# A nanobody against an IS110-like transposase domain

The binding site on this Actinomycetes protein, a transposase IS110-like N-terminal domain-containing protein, poses a mixed chemical problem. An exposed hydrophobic helix lies among polar loops rich in arginine, so a binder has to cover the former while finding partners for the charges and backbone groups of the latter. All structures and binding effects here are computed rather than measured, and they may be mistaken.

Target sequence: MRLPLGIDVACRASHRATCTDATGEIHFSGRRFTTIPTDLERLWGSLPTTDAVVVIMEPTRNAWVPLAAWFQCHGAKVVLAPPEQSADLRDYYSKHAKNDRLDSRVLARLPLLHPERLRELSD

Starting nanobody: QVQLQESGGGLVQAGGSLRLSCAASGSISGINRMGWYRQAPGKQREFVAISYNEIRLYAGSVKGRFTISRDNAKNTVYLQMNSLEPEDTAVYYCNVYQGDDQYWGQGTQVTVSA

Numbering is sequential along each chain and follows no antibody scheme. Every mutation is in the nanobody, and each mutant is built on and compared with the incumbent, the best design so far.

## The helix face and the arginine loops

Predicted binding by the Ile50→Val mutant surpasses that of the starting design. Both versions of this CDR2 residue rest against Trp64 and Val65 of the target helix, and the differences appear in the framework. Nanobody Tyr37 gains a hydrogen bond to the backbone of target Pro59, Glu46 forms a salt bridge with target Arg119, and Phe47 reaches target Trp64. The smaller side chain may let this particular design settle differently. Val50 is carried forward.

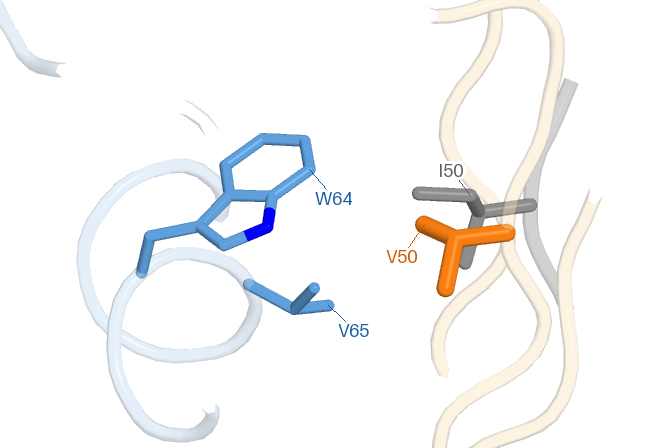
Ile50→Val beside target Trp64 and Val65, with the old side chain in gray, the new one in orange and target residues in blue. These views use one predicted model apiece and draw its polar contacts as dashes; a bond that most other predictions lack is treated as absent in the text.

The call for Asp100→Leu, in CDR3, is that predicted binding is sharply down. The aspartate lies against target Cys11 and forms a salt bridge with target Arg12. Leucine cannot pair with that charge, which may be why the mutant has no reliable docked structure.

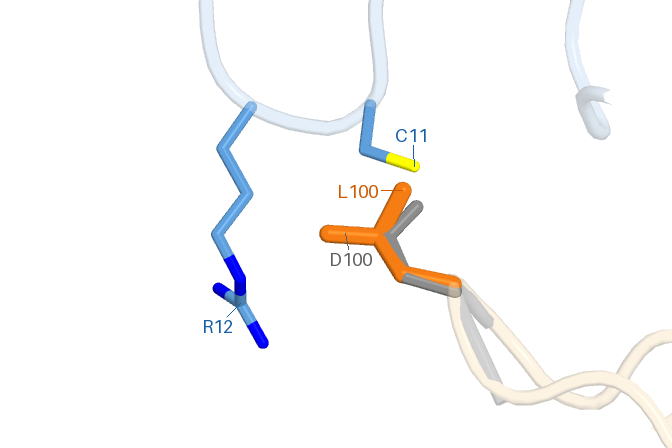
Asp100→Leu laid onto the incumbent's pose, with target Cys11 and Arg12.

Against the incumbent, the CDR3 mutant Tyr97→Val is expected to bind much more weakly. The tyrosine hydrogen-bonds to the backbone of target Thr60 and leans on target Arg61 and Asn62. With valine, the placement of the nanobody becomes uncertain. A branched, purely nonpolar side chain may be a poor neighbor for this polar loop.

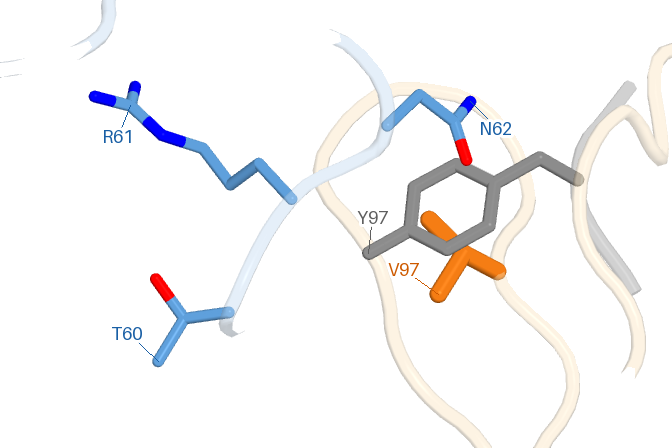
Tyr97→Val with target Thr60, Arg61 and Asn62.

Modelled binding by the Leu57→Ile mutant trails that of the incumbent. This CDR2 leucine sits against a hydrophobic patch made by target Trp64, Val65 and Leu121, and its isomer yields no dependable pose. Isoleucine is just as hydrophobic but branches closer to the backbone, so shape is the likely difficulty.

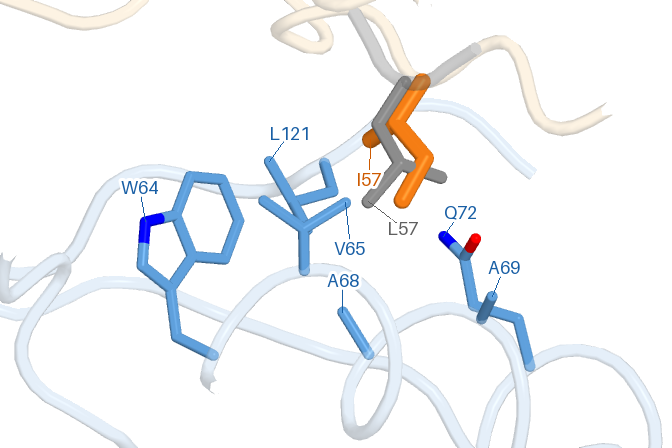
Leu57→Ile among target residues including Trp64, Val65 and Leu121.

For Tyr97→Ser, the call is a large rise in predicted binding. Serine gives up the tyrosine's contacts with target residues 60 to 62 and makes no lasting ones of its own. Elsewhere, nanobody Arg33 loses its hydrogen bond to the backbone of target Arg61, while framework Gln44 gains contact with target Pro82 and a hydrogen bond to the backbone of target Arg117. The ring is evidently dispensable. Given the valine result, this spot seems to suit a side chain that is both small and polar. Ser97 joins Val50 in the incumbent.

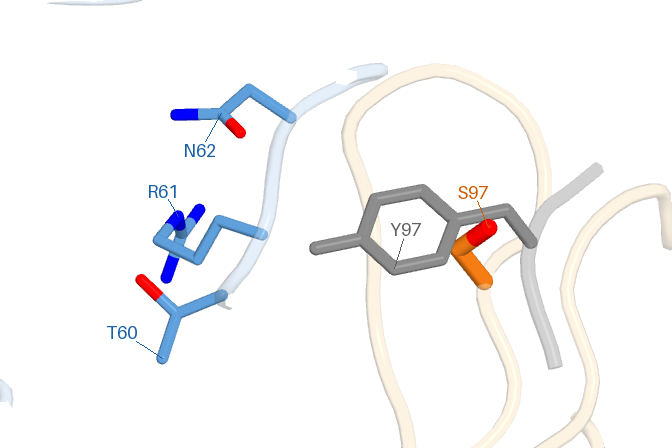
Tyr97→Ser with target Thr60, Arg61 and Asn62.

## The CDR3 edge and the CDR2 strand

Set beside the incumbent, Gln102→Glu is predicted to bind more weakly. Either CDR3 side chain lies against target Arg61, where an acid would seem a natural partner, but the whole nanobody shifts. Its Tyr37 gains hydrogen bonds to target Asn62 and Trp64, and its Arg33 meets target Pro66. Meanwhile the Gln44 hydrogen bond, the Glu46 salt bridge and the contact of Val50 with target Trp64 disappear, apparently an unfavorable trade.

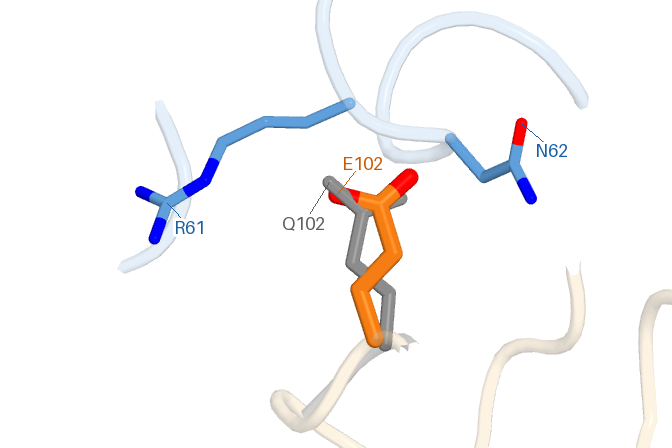
Gln102→Glu with target Arg61 and Asn62, the old binder laid onto the new pose.

Computed binding by the Ala59→Asn mutant falls far short of the incumbent's. In CDR2, the alanine only grazes target Glu120 and Ser122, and asparagine likewise grazes target Arg119 and Glu120. Nanobody Arg45 gains a salt bridge to target Glu84, but Ile55 loses target Pro66 and Leu57 loses target Trp64. The larger residue may lever CDR2 away from the helix.

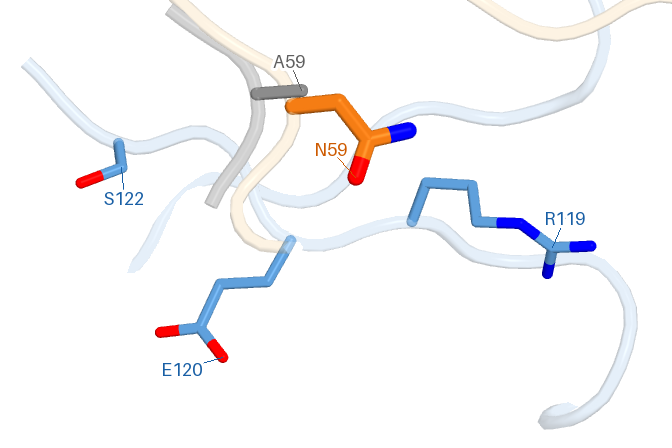
Ala59→Asn with target Arg119, Glu120 and Ser122.

The prediction for Gln102→Arg is a steep drop in binding. The glutamine rests on target Arg61, so the mutation puts one positive charge beside another. Repulsion and extra length could both explain why no convincing complex emerges.

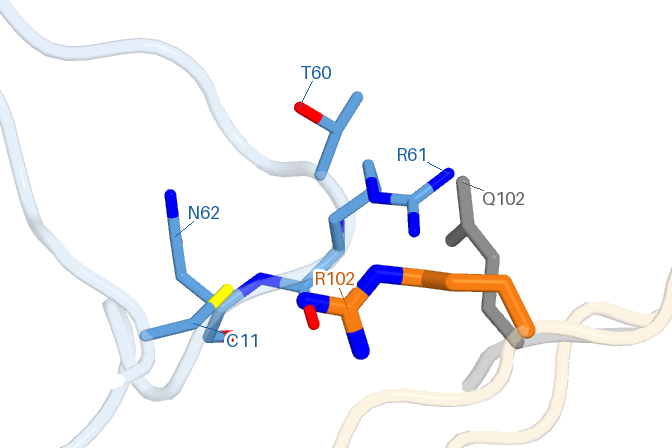
Gln102→Arg laid onto the incumbent's pose, with target Cys11, Thr60, Arg61 and Asn62.

Compared with the incumbent, Leu57→Val is expected to bind far more weakly. The leucine's fit against target Trp64, Val65 and Leu121 again gives way to an uncertain pose. Valine branches early, like isoleucine, and is also smaller, which suggests that the patch needs leucine's reach and forked tip.

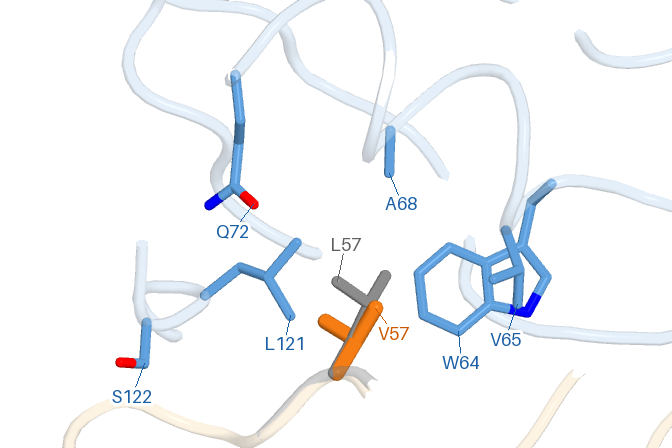
Leu57→Val laid onto the incumbent's pose, among target residues including Trp64, Leu121 and Ser122.

## Around target Arg61, Asn62 and Ser122

Predicted binding by the Arg33→Met/Ile55→Leu mutant lags far behind that of the incumbent. Arg33, in CDR1, hydrogen-bonds to the backbone of target Asn62 and touches target Val65, while Ile55, in CDR2, covers target Val65, Pro66 and Ala69. Methionine lacks the hydrogen-bond donor and leucine reshapes the helix contact. The mutant cannot be placed with confidence, and either mutation could be responsible.

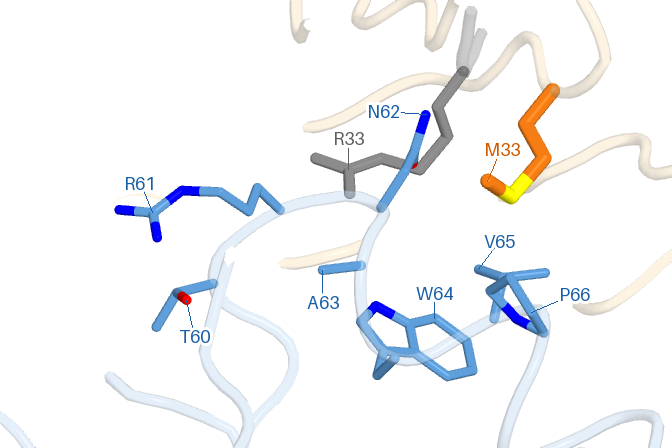
Arg33→Met with target residues Thr60 through Pro66.

The call for Tyr58→Phe/Gln102→Asp is that modelled binding is down. CDR2 residue 58 keeps its backbone-to-backbone hydrogen bond with target Ser122, which needs no side-chain hydroxyl. Aspartate at 102 hardly reaches target Arg61, where the longer glutamine lay snugly. That is the visible loss, although the pair does not separate the two effects.

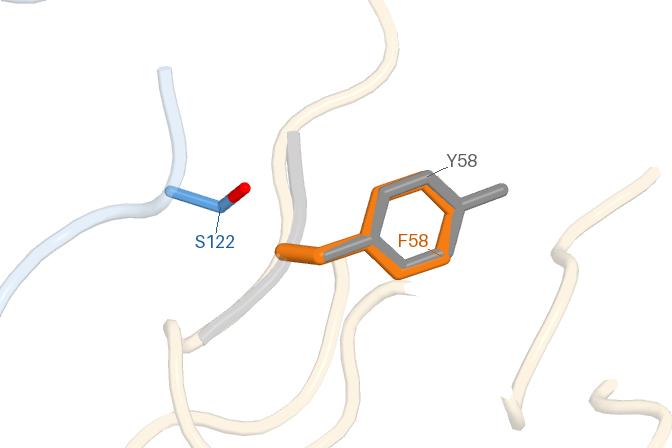
Tyr58→Phe with target Ser122, the old binder laid onto the new pose.

Gly99→Ser and the incumbent are predicted to bind about equally. The CDR3 glycine just brushes target Arg61, whereas the serine's backbone hydrogen-bonds to target Asn62. Nanobody Arg33 also meets target Trp64, and Lys63 hydrogen-bonds to target Ser122. The added contacts bring no clear advantage, perhaps because exposed polar groups are already well served by water. Gly99 stays.

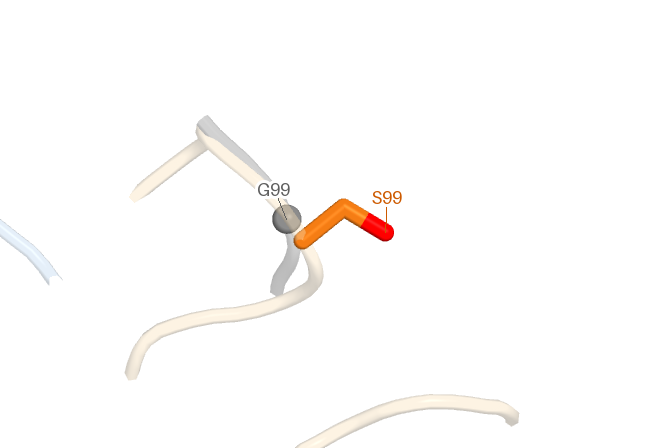
Gly99→Ser, the old binder laid onto the new pose, with no target residue close enough to draw.

Computed binding by the Arg33→Gly/Gln102→Glu mutant exceeds that of the incumbent. Glycine surrenders the arginine's hydrogen bond and its contact with target Val65, and only skims target Asn62. Glu102 stays against target Arg61 and adds a hydrogen bond to its backbone, while nanobody Ser97 comes to rest on target Asn62. The Gln44 hydrogen bond and the Val50 contact with target Trp64 are lost.

Glu102 was unfavorable with Arg33 present, so removing the long, charged side chain may let CDR3 approach differently. Gly33 is not tested alone, however, and the glutamate's share is unknown. Both mutations enter the incumbent.

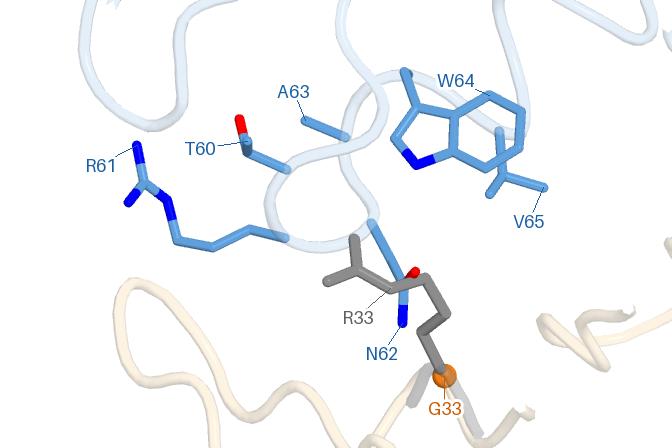
Arg33→Gly with target residues Thr60 through Val65.

For Asn32→Asp/Tyr58→Phe, predicted binding is flat. In CDR1, Asn32 has no persistent target contact, and aspartate makes only a glancing one with target Asn62. Phe58 preserves the backbone bond to target Ser122, and nanobody Val50 regains target Trp64. Neither mutation is kept.

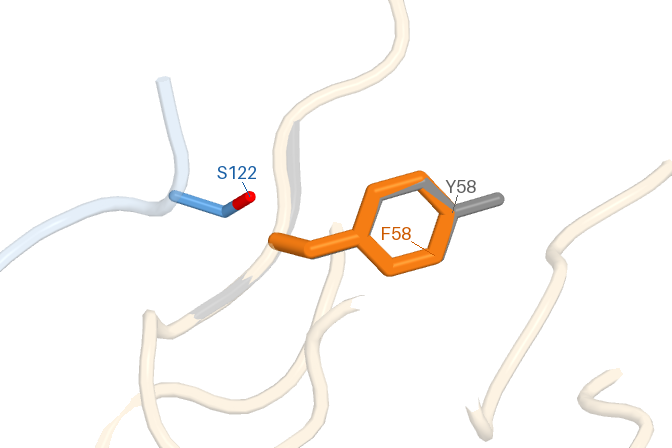
Tyr58→Phe, from the double mutant, with target Ser122.

On its own, Tyr58→Phe is expected to bind much like the incumbent. The main-chain hydrogen bond with target Ser122 is the same with either ring, so the hydroxyl appears unimportant. This points toward Asp102 as the liability in the earlier pair, though that pair had a different background. Tyr58 remains.

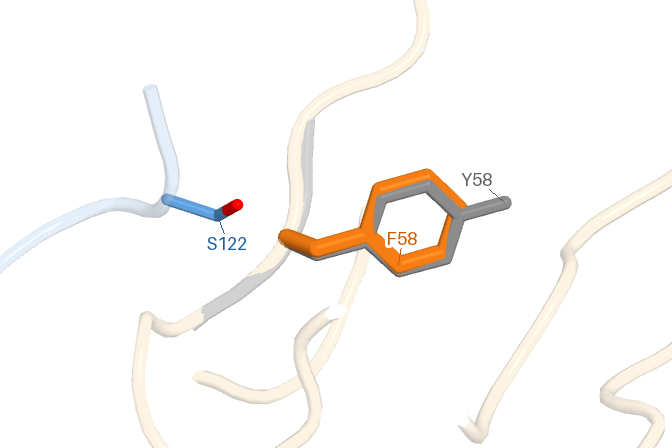
Tyr58→Phe as a single mutation, with target Ser122.

## Where the helix meets the Asn62 loop

Modelled binding by the reversion Val50→Ile resembles that of the incumbent. Valine now touches only target Val65, and isoleucine extends to target Trp64 as well, without clear benefit. Valine's earlier advantage therefore seems to depend on the surrounding residues. Val50 is retained.

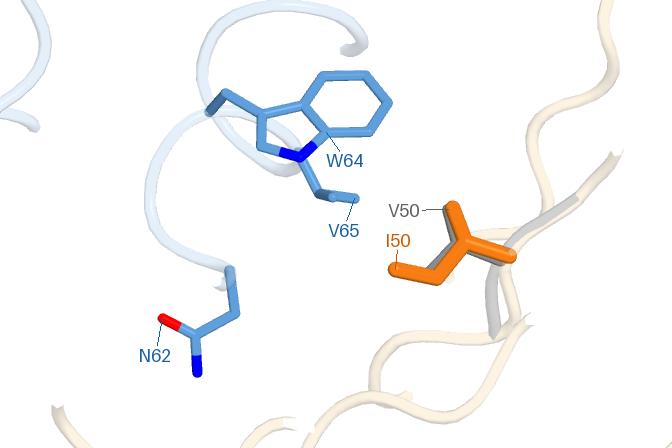
Val50→Ile with target Asn62, Trp64 and Val65.

The call for Gly33→Asn is that predicted binding is down. Glycine scarcely meets target Asn62, whereas asparagine presses against it and hydrogen-bonds to both its backbone and its side chain. The pose moves, however. Nanobody Tyr37 trades the backbone of target Pro59 for those of target Arg61 and Asn62, Glu46 loses its salt bridge to target Arg119, and Tyr52 leaves target Asn62. Good local bonds seem to come at the expense of the wider fit.

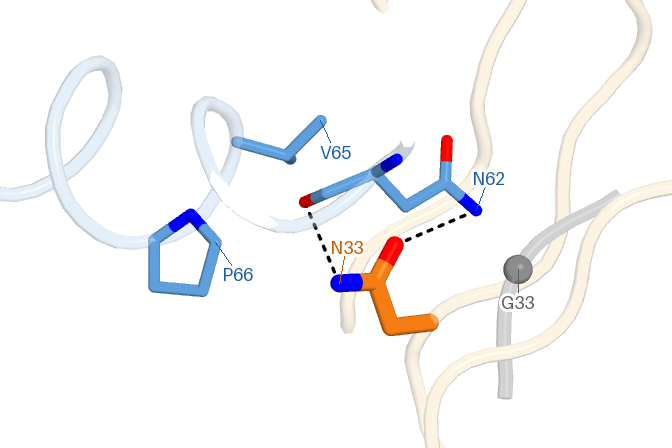
Gly33→Asn with target Asn62, Val65 and Pro66.

Asn32→Asp alone, versus the incumbent, gives about the same computed binding. Unlike the asparagine, the aspartate here lies against target Asn62 and hydrogen-bonds to it. The cost of stripping water from a carboxylate may cancel that gain, and Asn32 stays.

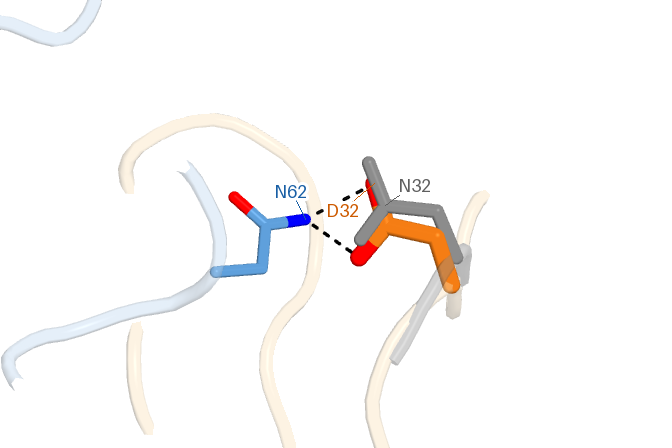
Asn32→Asp with target Asn62.

Predicted binding by the Val50→Ile/Tyr52→Ser mutant is close to that of the incumbent. Ile50 again spans target Trp64 and Val65. In CDR2, Tyr52 covers target Asn62, Val65 and Pro66, while serine keeps the Val65 contact and hydrogen-bonds to Asn62. Nanobody Asn32 also reaches target Asn62, as Ser97 leaves it for target Arg61. Since Ile50 alone is neutral, the ring at 52 looks replaceable, at least in this pairing. Neither mutation is adopted.

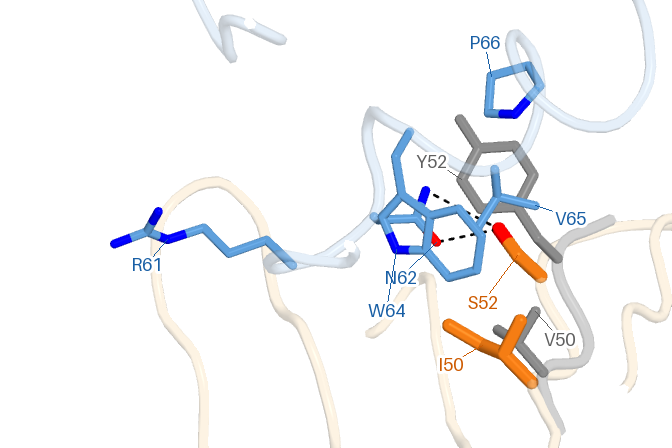
Val50→Ile/Tyr52→Ser with target Arg61, Asn62, Trp64, Val65 and Pro66.

## The whole interface

The best design overall is Arg33→Gly/Ile50→Val/Tyr97→Ser/Gln102→Glu. It is predicted to bind far better than the starting nanobody, and its interface is modelled with confidence.

Final nanobody: QVQLQESGGGLVQAGGSLRLSCAASGSISGINGMGWYRQAPGKQREFVAVSYNEIRLYAGSVKGRFTISRDNAKNTVYLQMNSLEPEDTAVYYCNVSQGDDEYWGQGTQVTVSA

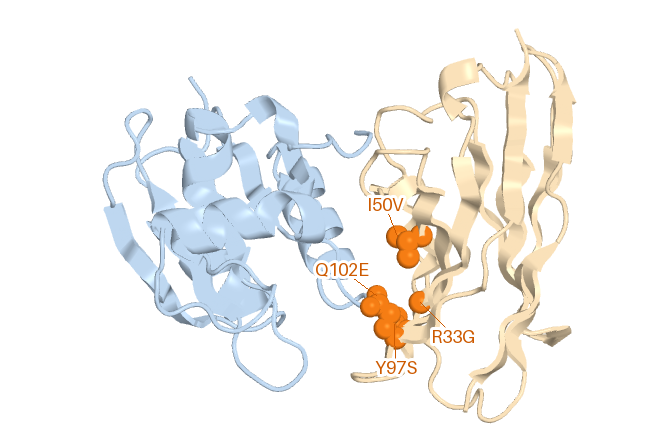
The final complex, with the target in pale blue, the nanobody in pale orange and the side chains that differ from the start as orange spheres.

On the target helix, the predictions favor a hydrophobic surface formed by nanobody Phe47, Val50, Tyr52, Ile55 and Leu57. Position 57 is strict, preferring leucine to either isoleucine or valine, whereas the final background accepts valine or isoleucine at 50. Nanobody residues 58 and 60 hold target Ser122 and Glu120 through the backbone, with either tyrosine or phenylalanine at 58 and alanine preferred to the larger asparagine at 59.

At the target's loops, the predictions favor Asp100 facing Arg12, Glu46 facing Arg119, and Tyr37 bonded to the backbone of Pro59. Near target Arg61 and Asn62, they favor small, polar serine at 97, and glycine at 33 together with glutamate at 102. They disfavor leucine at 100, valine at 97, a positive charge at 102, and new hydrogen bonds that pull the nanobody away from the rest of its contacts.